The surface that this nanobody covers on its target, a MOSC domain-containing protein, is built from strands and neighboring loops. It mixes several arginines and aspartates with glycine, alanine, valine and leucine.

Target sequence: MELLASPAHRFEGRPADGPAPAPAGELAGEIRIRAGLGIVGDRYFNHPAHRDASITVIARESLPDGAGLAETRRNILVAGLRFGRRTLDDLVGSVLTLDSGDGPVRLAVRRRANPCAWMDVTLGPGAWRALRGRGGIRCVPLDDGVLRVGPLTASAQPATVVP

Starting nanobody, numbered sequentially rather than by an antibody scheme: QVQLVQSGGGLVQAGGSLRLSCAASVRLSGDYFLGWYRQAPGKQRELVADIDSDGNTNYADSGKGRFTISRDNAKNTVYLQMNRLKPEDTAVYYCHALLLGGRPYFAWGQGTQVTVSS

In silico complex, binder last:
């Protein structure tokens, strides 16, 4: 599992003008999560426009070789996860639980994270189309917690909520 | 936890209309989202529409222009008006609430079947 927290929006203005420069240190060794608010130090933290979608997760298996969080501007990169026949991108309406050794953090999966034209700029021509339906998920945290780079235990709860 | 009780739904011919209702067991306050997901057989659950505590609405492309979400605060109830229904709208429709005004949590209604015959 790889992690990004960044105070900077890099995908501003026109895609033809290229992204803004990345701040140093945005690829994190750990992230601190606040329930309902997002990732401490991230540009979406406690942001009015993103209060139901403050955390993004993408699967390694969706990305071209050598691409990662800096190119997609997603927060959490996961690899090798299985949810029966479902992929990560199929978890809308479920709860994704991640645990990297500091306890479980539940993420309510709200919708897919649609790729945009910036993907063609950062990942190369055709990436925008290639990521359709595979651009990851947008979530809101239900727990305070810490996620760390490295090994990950993950599960998804059923879409139908138990009383 | 809030309870969400749904009503409405059923069988309707293509081109027809239905209104779904979802009543919350308590008055929703603070920051929240309230709305509807749907799930067709063999498909993943998808967002249909929601309305936030400020009254801002959001619609999925599949129902945009045909579906209207509204809220009656006096009744703690959200409505989904579905017009010009298509067979592709056939699904179980789930009311949902995402509550952010304290410790965050979410709730789901029991689901209601909508069947649109050609």
């Amino acid at each position: 599992m790889e992690l990004l927290a960044s105070p900077a929006h890099r995908f501003e203005g026109r895609p033809a003008d290229g992204p803004a420069p990345a701040p140093a240190g945005e690829l994190a060794g750990e992230i601190r999560i606040r329930a309902g608010l997002g990732i401490v130090g991230d540009r979406y933290f406690n942001h009015p426009a993103h209060r139901d979608a403050s955390i993004t997760v993408i699967a390694r298996e969706s990305l071209p070789d050598g691409a990662g969080l800096a190119e997609t501007r997603r927060n959490i990169l996961v690899a090798g996860l299985r949810f029966g026949r479902r992929t990560l991108d199929d978890l809308v309406g479920s709860v994704l639980t991640l645990d990297s050794g500091d306890g479980p953090v539940r993420l309510a999966v709200r919708r897919r994270a649609n790729p945009c034209a910036w993907m063609d700029v950062t990942l190369g021509p055709g990436a925008w189309r290639a990521l359709r339906g595979r651009g990851g998920i947008r979530c809101v945290p239900l727990d305070d917690g810490v996620l760390r780079v490295g090994p990950l235990t993950a599960s998804a709860q059923p879409a139908t909520v138990v009383p | 936890q809030v309870q969400l009780v749904q009503s409405g739904g059923g069988l309707v011919q293509a081109g027809g209309s239905l209104r779904l209702s979802c009543a919350a067991s308590v008055r929703l306050s603070g920051d929240y989202f309230l709305g509807w997901y749907r799930q067709a057989p063999g498909k993943q659950r998808e967002l249909v529409a929601d309305i936030d505590s400020d009254g801002n609405t959001n619609y999925a492309d599949s129902g945009k222009g045909r579906f209207t979400i509204s809220r009656d605060n006096a009744k703690n109830t959200v409505y989904l008006q579905m017009n010009r229904l298509k067979p592709e709208d056939t699904a179980v429709y789930y009311c949902h609430a995402l509550l952010l005004g304290g410790r965050p949590y979410f709730a789901w209604g029991q689901g209601t079947q909508v069947t649109v015959s050609s």

All structures here are predicted, and every outcome is computed from their interfaces rather than measured.

At the start, the binder surrounds target Arg51 with Asp31, Phe33, Asp52 and Leu100, and meets target Arg110 with Tyr37, Asp50, His96 and Leu98. Binder Pro104 and Phe106 cover a nonpolar patch around target Leu142. Note that both chains have an Asp52.

The first design swaps binder Asp50 to Asn in CDR2 and ranks about the same as the start. The aspartate forms a salt bridge with target Arg110 but lies near the like charge of target Asp52, while asparagine hardly reaches either. Losing an attraction and a repulsion together may leave the balance unchanged. The start remains the running best.

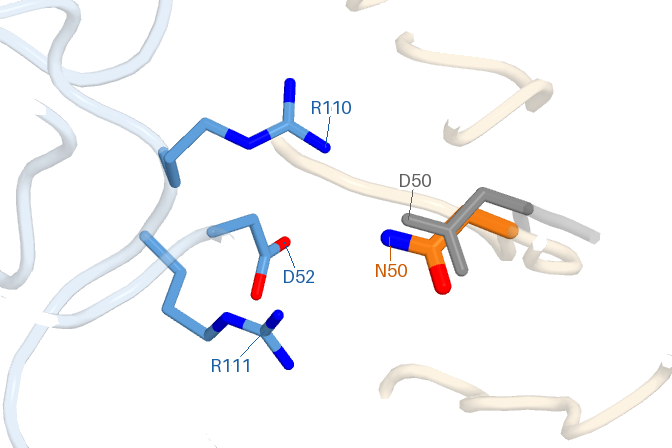
Asp50 to Asn near target Asp52, Arg110 and Arg111, with the old side chain gray, the new one orange and target residues blue. Throughout, dashed lines are the polar contacts of just the one model drawn; the description keeps to bonds found in a majority of the models.

Swapping binder Phe33 to Leu in CDR1 is computed to be unfavorable. The phenyl ring rests against target Arg51 and Asp52, and the leucine variant has no reliable pose to compare. Leucine is still hydrophobic, so the ring's size or flat face may be what matters.

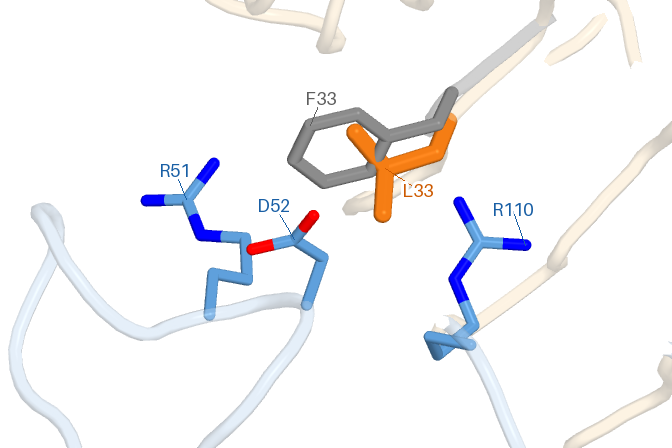
Phe33 to Leu beside target Arg51, Asp52 and Arg110.

With binder Asp50 to Gln, predicted affinity increases. The salt bridge and the like-charge pairing give way to hydrogen bonds with both target Asp52 and Arg110. An amide can donate to a carboxylate and accept from an arginine, and glutamine's extra methylene probably supplies the reach that asparagine lacks. This design becomes the running best.

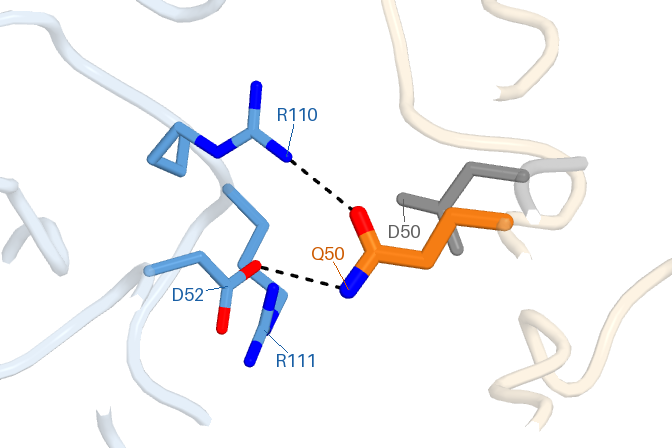
Asp50 to Gln among target Asp52, Arg110 and Arg111.

On that background, binder Phe33 to Ala ranks far lower. The variant cannot be placed with confidence, but a methyl group would be expected to leave bare much of what the ring covers on target Arg51 and Asp52.

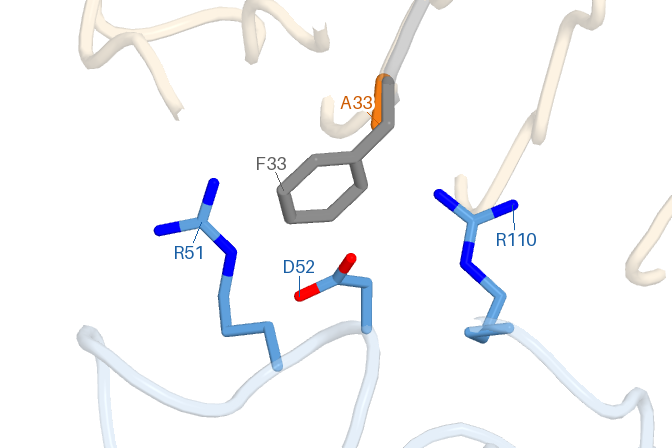
Phe33 to Ala, laid onto the earlier pose, with target Arg51, Asp52 and Arg110.

Binder Phe33 to Arg is strongly disfavored by the calculation. Arginine could in principle pair with target Asp52, but it would also replace the ring's packing with a positive charge beside target Arg51. Without a dependable pose, that conflict remains an inference.

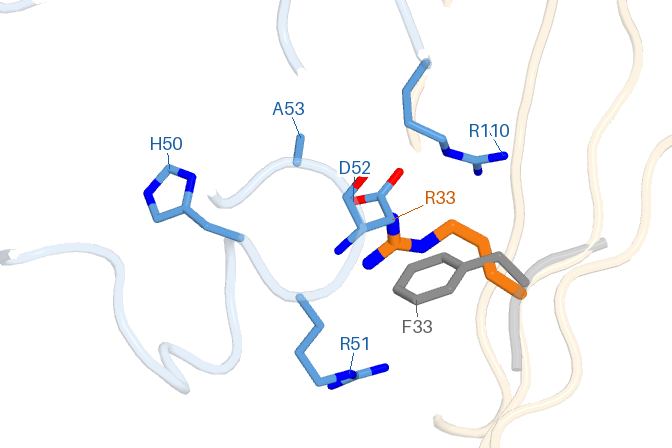
Phe33 to Arg, overlaid on the earlier pose, near target His50, Arg51, Asp52 and Arg110.

The next design combines binder Asn58 to Met in CDR2 with Phe106 to His in CDR3, and predicted affinity is much lower. In the running best, Asn58 only grazes target Arg111, while Phe106 lies against target Val95 and Leu142. A polar histidine may suit that greasy patch poorly, but the new arrangement is uncertain and neither swap is tested alone.

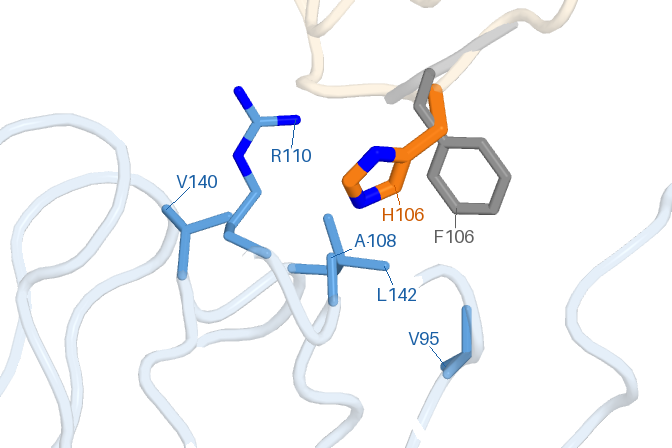
Phe106 to His, set on the earlier pose, with target Val95, Ala108 and Leu142.

Pairing binder Asp52 to Gln with Asn58 to Asp, both in CDR2, is computed to be favorable. Position 52 gives up its salt bridge to target Arg51 and keeps only a glancing contact, while position 58 gains a salt bridge to target Arg111.

The interface also shifts elsewhere. Binder Gln3 now touches target Val162, and binder Phe106 reaches target Gly93 and Ala108. Binder Asp31 stops packing against target Arg51, and binder Arg45 loses its packing and hydrogen bond with target Ala159. The new salt bridge is a plausible source of the gain, though the two swaps cannot be separated. Both join Gln50 in the running best.

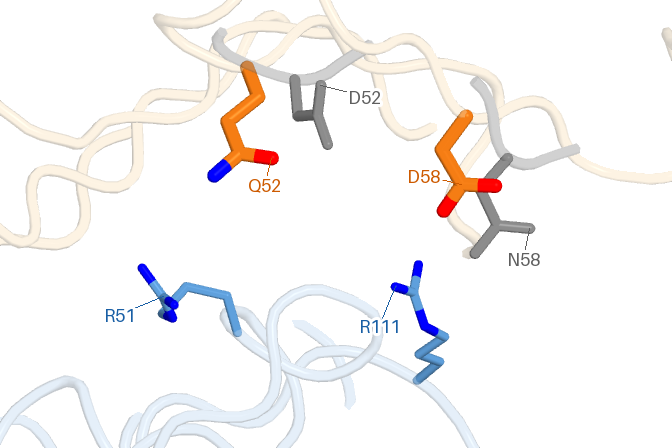
Binder Asp52 to Gln and Asn58 to Asp with target Arg51 and Arg111.

Predicted affinity decreases sharply with binder Leu100 to Tyr and Pro104 to Ile, both in CDR3. Beforehand, the leucine leans on target Arg51 and the proline on target Ala35 and Leu142. Afterward, no trustworthy pose emerges. Added bulk, loss of proline's backbone constraint, or both could disturb the loop.

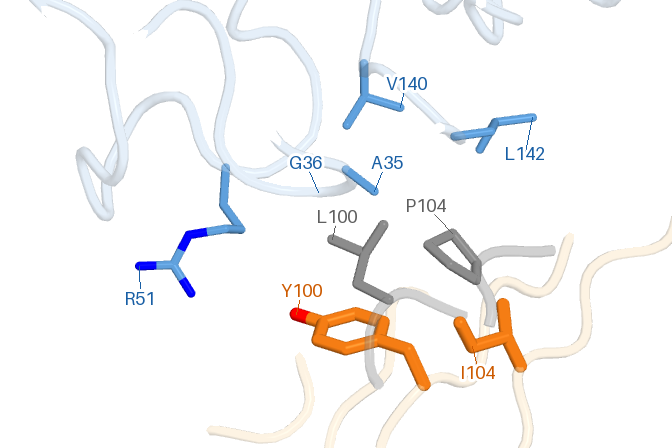
Leu100 to Tyr and Pro104 to Ile, laid onto the earlier pose, near target Ala35, Arg51 and Leu142.

A design carrying binder Pro104 to Ser and Phe106 to Tyr ranks far lower than the running best. Serine keeps the contact with target Leu142 but loses Ala35. Tyrosine retains the ring's packing against target Gly93, Ala108, Arg110 and Ala159, and adds a hydrogen bond to the backbone of target Val109. Meanwhile, binder Leu100 moves from target Arg51 to Gly36, which suggests a rearranged loop. Whichever swap is responsible, an added hydrogen bond does not guarantee a higher rank.

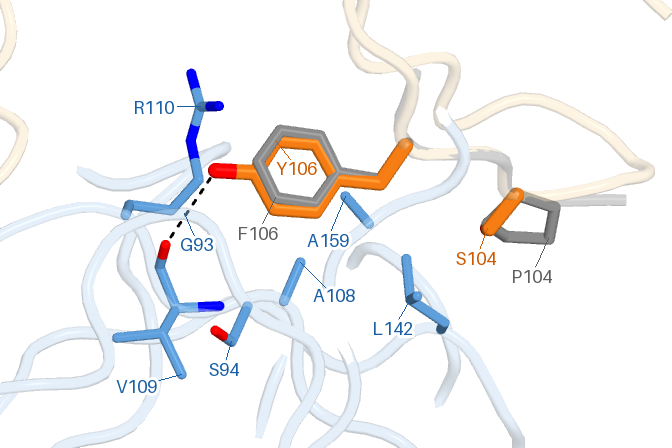
Pro104 to Ser and Phe106 to Tyr with target Gly93, Ala108, Val109 and Leu142.

Binder Gln50 to Tyr is computed to be highly unfavorable. Glutamine links target Asp52 and Arg110 through hydrogen bonds, and a large, rigid ring probably cannot fit in the same way. The variant's placement is too uncertain to confirm this.

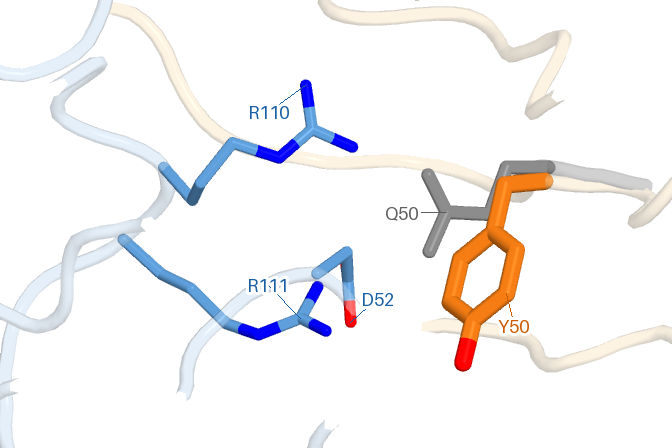
Gln50 to Tyr, overlaid on the earlier pose, with target Asp52, Arg110 and Arg111.

When binder Gln50 to Asp accompanies Asp58 to Glu, predicted affinity is far lower. The first swap undoes an earlier gain, putting an acid back where glutamine hydrogen-bonds to target Asp52 and Arg110. The second lengthens the side chain that pairs with target Arg111. No reliable pose results, and glutamate's share of the loss is unknown.

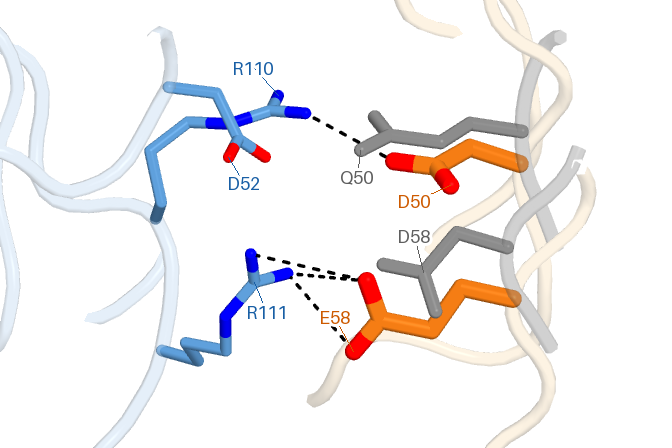
Gln50 to Asp and Asp58 to Glu near target Asp52, Arg110 and Arg111.

The calculation strongly disfavors binder Phe33 to Gln. Its contacts cannot be read with confidence, but a flexible amide seems a poor substitute for a broad ring against target Arg51 and Asp52, even though both partners are polar.

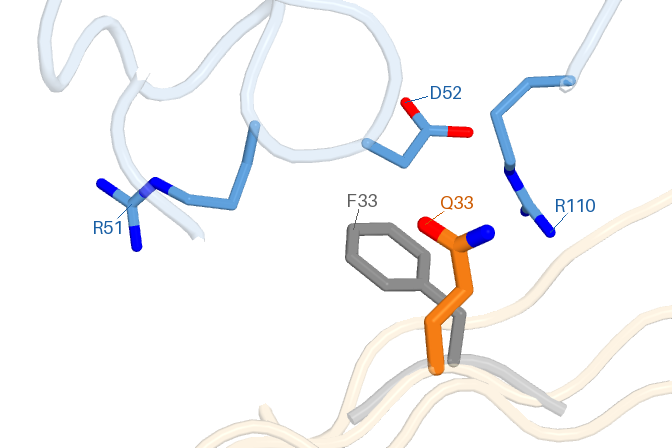
Phe33 to Gln, set on the earlier pose, beside target Arg51, Asp52 and Arg110.

Swapping binder Phe106 to Leu gives a design that ranks higher. The ring lies against target Gly93, Ala108, Arg110 and Ala159, whereas leucine settles on target Ala108 and Leu142. The smaller, branched side chain may fit this nonpolar patch more snugly. The gain comes despite losses in the binder's framework: Gln3 no longer touches target Val162, Gln44 loses a hydrogen bond to target Asp90, and Trp108 loses a backbone hydrogen bond with target Val162. Leu106 is carried into the running best.

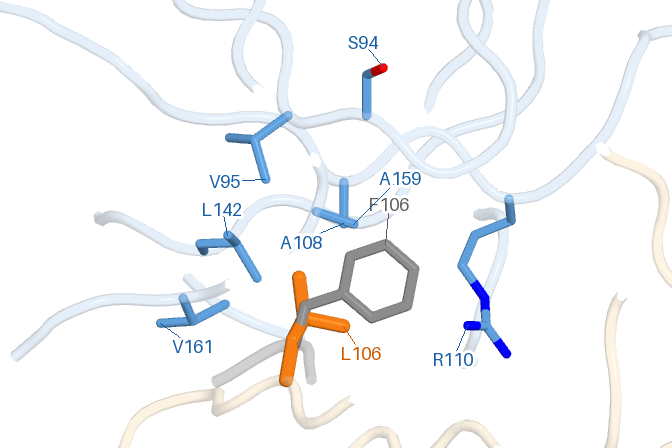
Phe106 to Leu among target Val95, Ala108, Arg110, Leu142 and Ala159.

With binder Leu100 to Arg, predicted affinity decreases. Leucine simply rests against target Arg51. Arginine keeps that contact and adds hydrogen bonds to the backbone of target Gly36 and Arg51, while binder Asp54 gains a salt bridge to the same Arg51. However, the swap puts two positive charges close together, and that repulsion, along with the cost of stripping water from a charged group, may outweigh the new bonds.

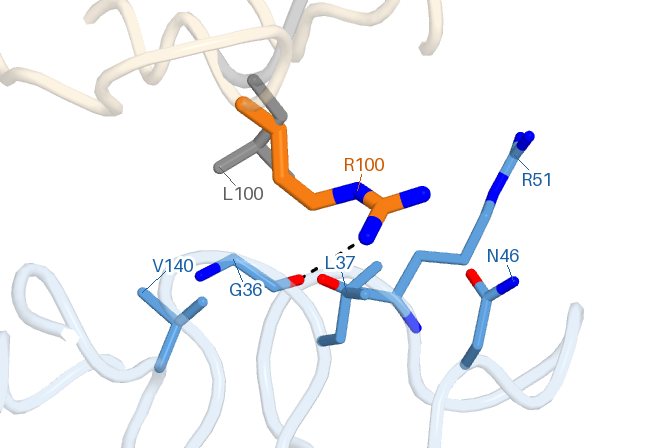
Leu100 to Arg near target Gly36, Arg51 and Val140.

Binder Pro104 to Glu together with Leu106 to Ala is strongly disfavored by the calculation. The proline and leucine jointly cover target Ala35, Ala108 and Leu142, and the variant finds no convincing pose. Bringing a charge to this nonpolar surface and shrinking a side chain that covers it could each contribute.

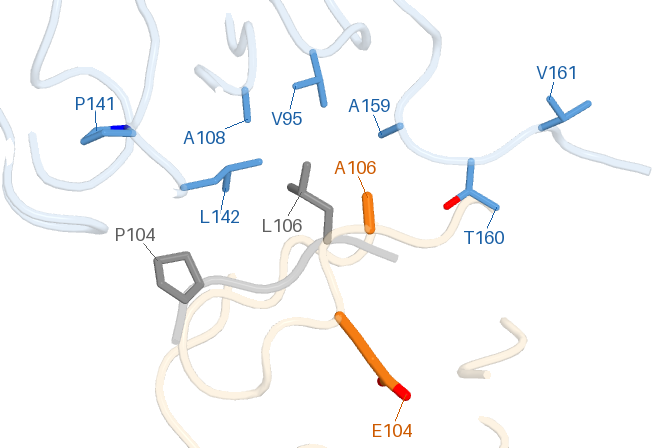
Pro104 to Glu and Leu106 to Ala with target Val95, Ala108, Pro141 and Leu142.

Binder Phe33 to Tyr leaves predicted affinity essentially unchanged. Tyrosine stays against target Asp52, although it no longer packs against target Arg51. Set beside the other swaps at this position, this suggests that an aromatic ring matters more than its exact contacts. The running best keeps phenylalanine.

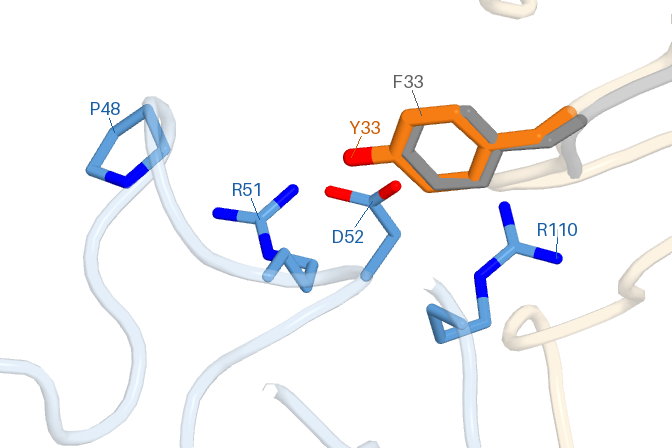
Phe33 to Tyr beside target Pro48, Arg51, Asp52 and Arg110.

Made alone, binder Pro104 to Ile ranks far lower. Proline touches both target Ala35 and Leu142, while isoleucine keeps only Ala35. That modest change hardly explains so large a drop, so proline's restraint on the CDR3 backbone may also matter. This swap could likewise account for the earlier loss when it is paired with Leu100 to Tyr, leaving the tyrosine's own effect unknown.

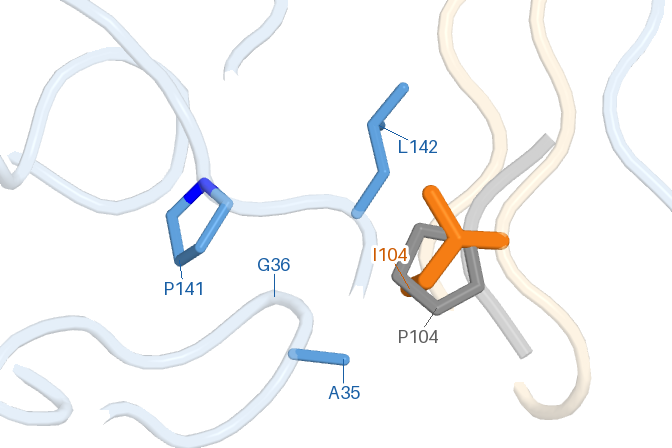
Pro104 to Ile near target Ala35, Gly36, Pro141 and Leu142.

The best design overall carries Asp50 to Gln, Asp52 to Gln, Asn58 to Asp and Phe106 to Leu. Its interface is modelled with confidence, and its predicted affinity is far higher than that of the start.

Final sequence: QVQLVQSGGGLVQAGGSLRLSCAASVRLSGDYFLGWYRQAPGKQRELVAQIQSDGNTDYADSGKGRFTISRDNAKNTVYLQMNRLKPEDTAVYYCHALLLGGRPYLAWGQGTQVTVSS

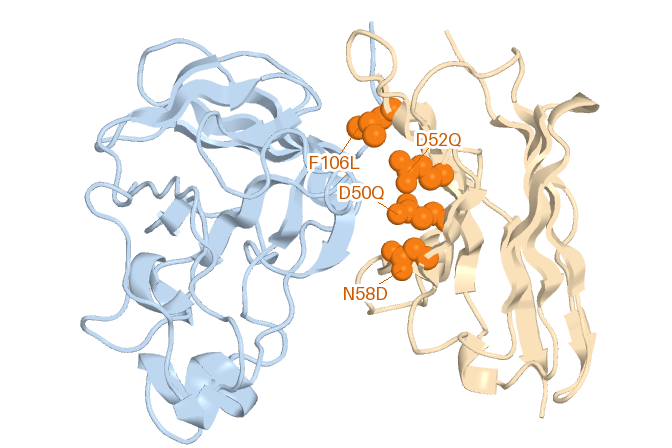
The whole final complex, with the target pale blue, the binder pale orange and side chains that differ from the start as orange spheres.

On the charged part of this target, the predictions favor glutamine at binder position 50, long enough to hydrogen-bond to both target Asp52 and Arg110. They also favor Asp58 facing target Arg111, a gain seen only together with Gln52. Binder position 33 calls for an aromatic ring, phenylalanine or tyrosine, and position 100 fares better with leucine than with arginine beside target Arg51. Around these sit contacts that no swap tests: binder Asp31 pairs with target Arg51, binder Tyr37 and His96 hydrogen-bond to target Arg110, and binder Leu98 lies against target Asp52, Arg110 and Val140.

On the nonpolar patch of target Ala35, Ala108 and Leu142, the predictions favor proline at binder position 104 and leucine at 106. Across the binder, they argue against replacing that proline, removing the ring at 33, placing an acid or a bulky ring at 50, or adding positive charge next to target Arg51, even where it brings new hydrogen bonds.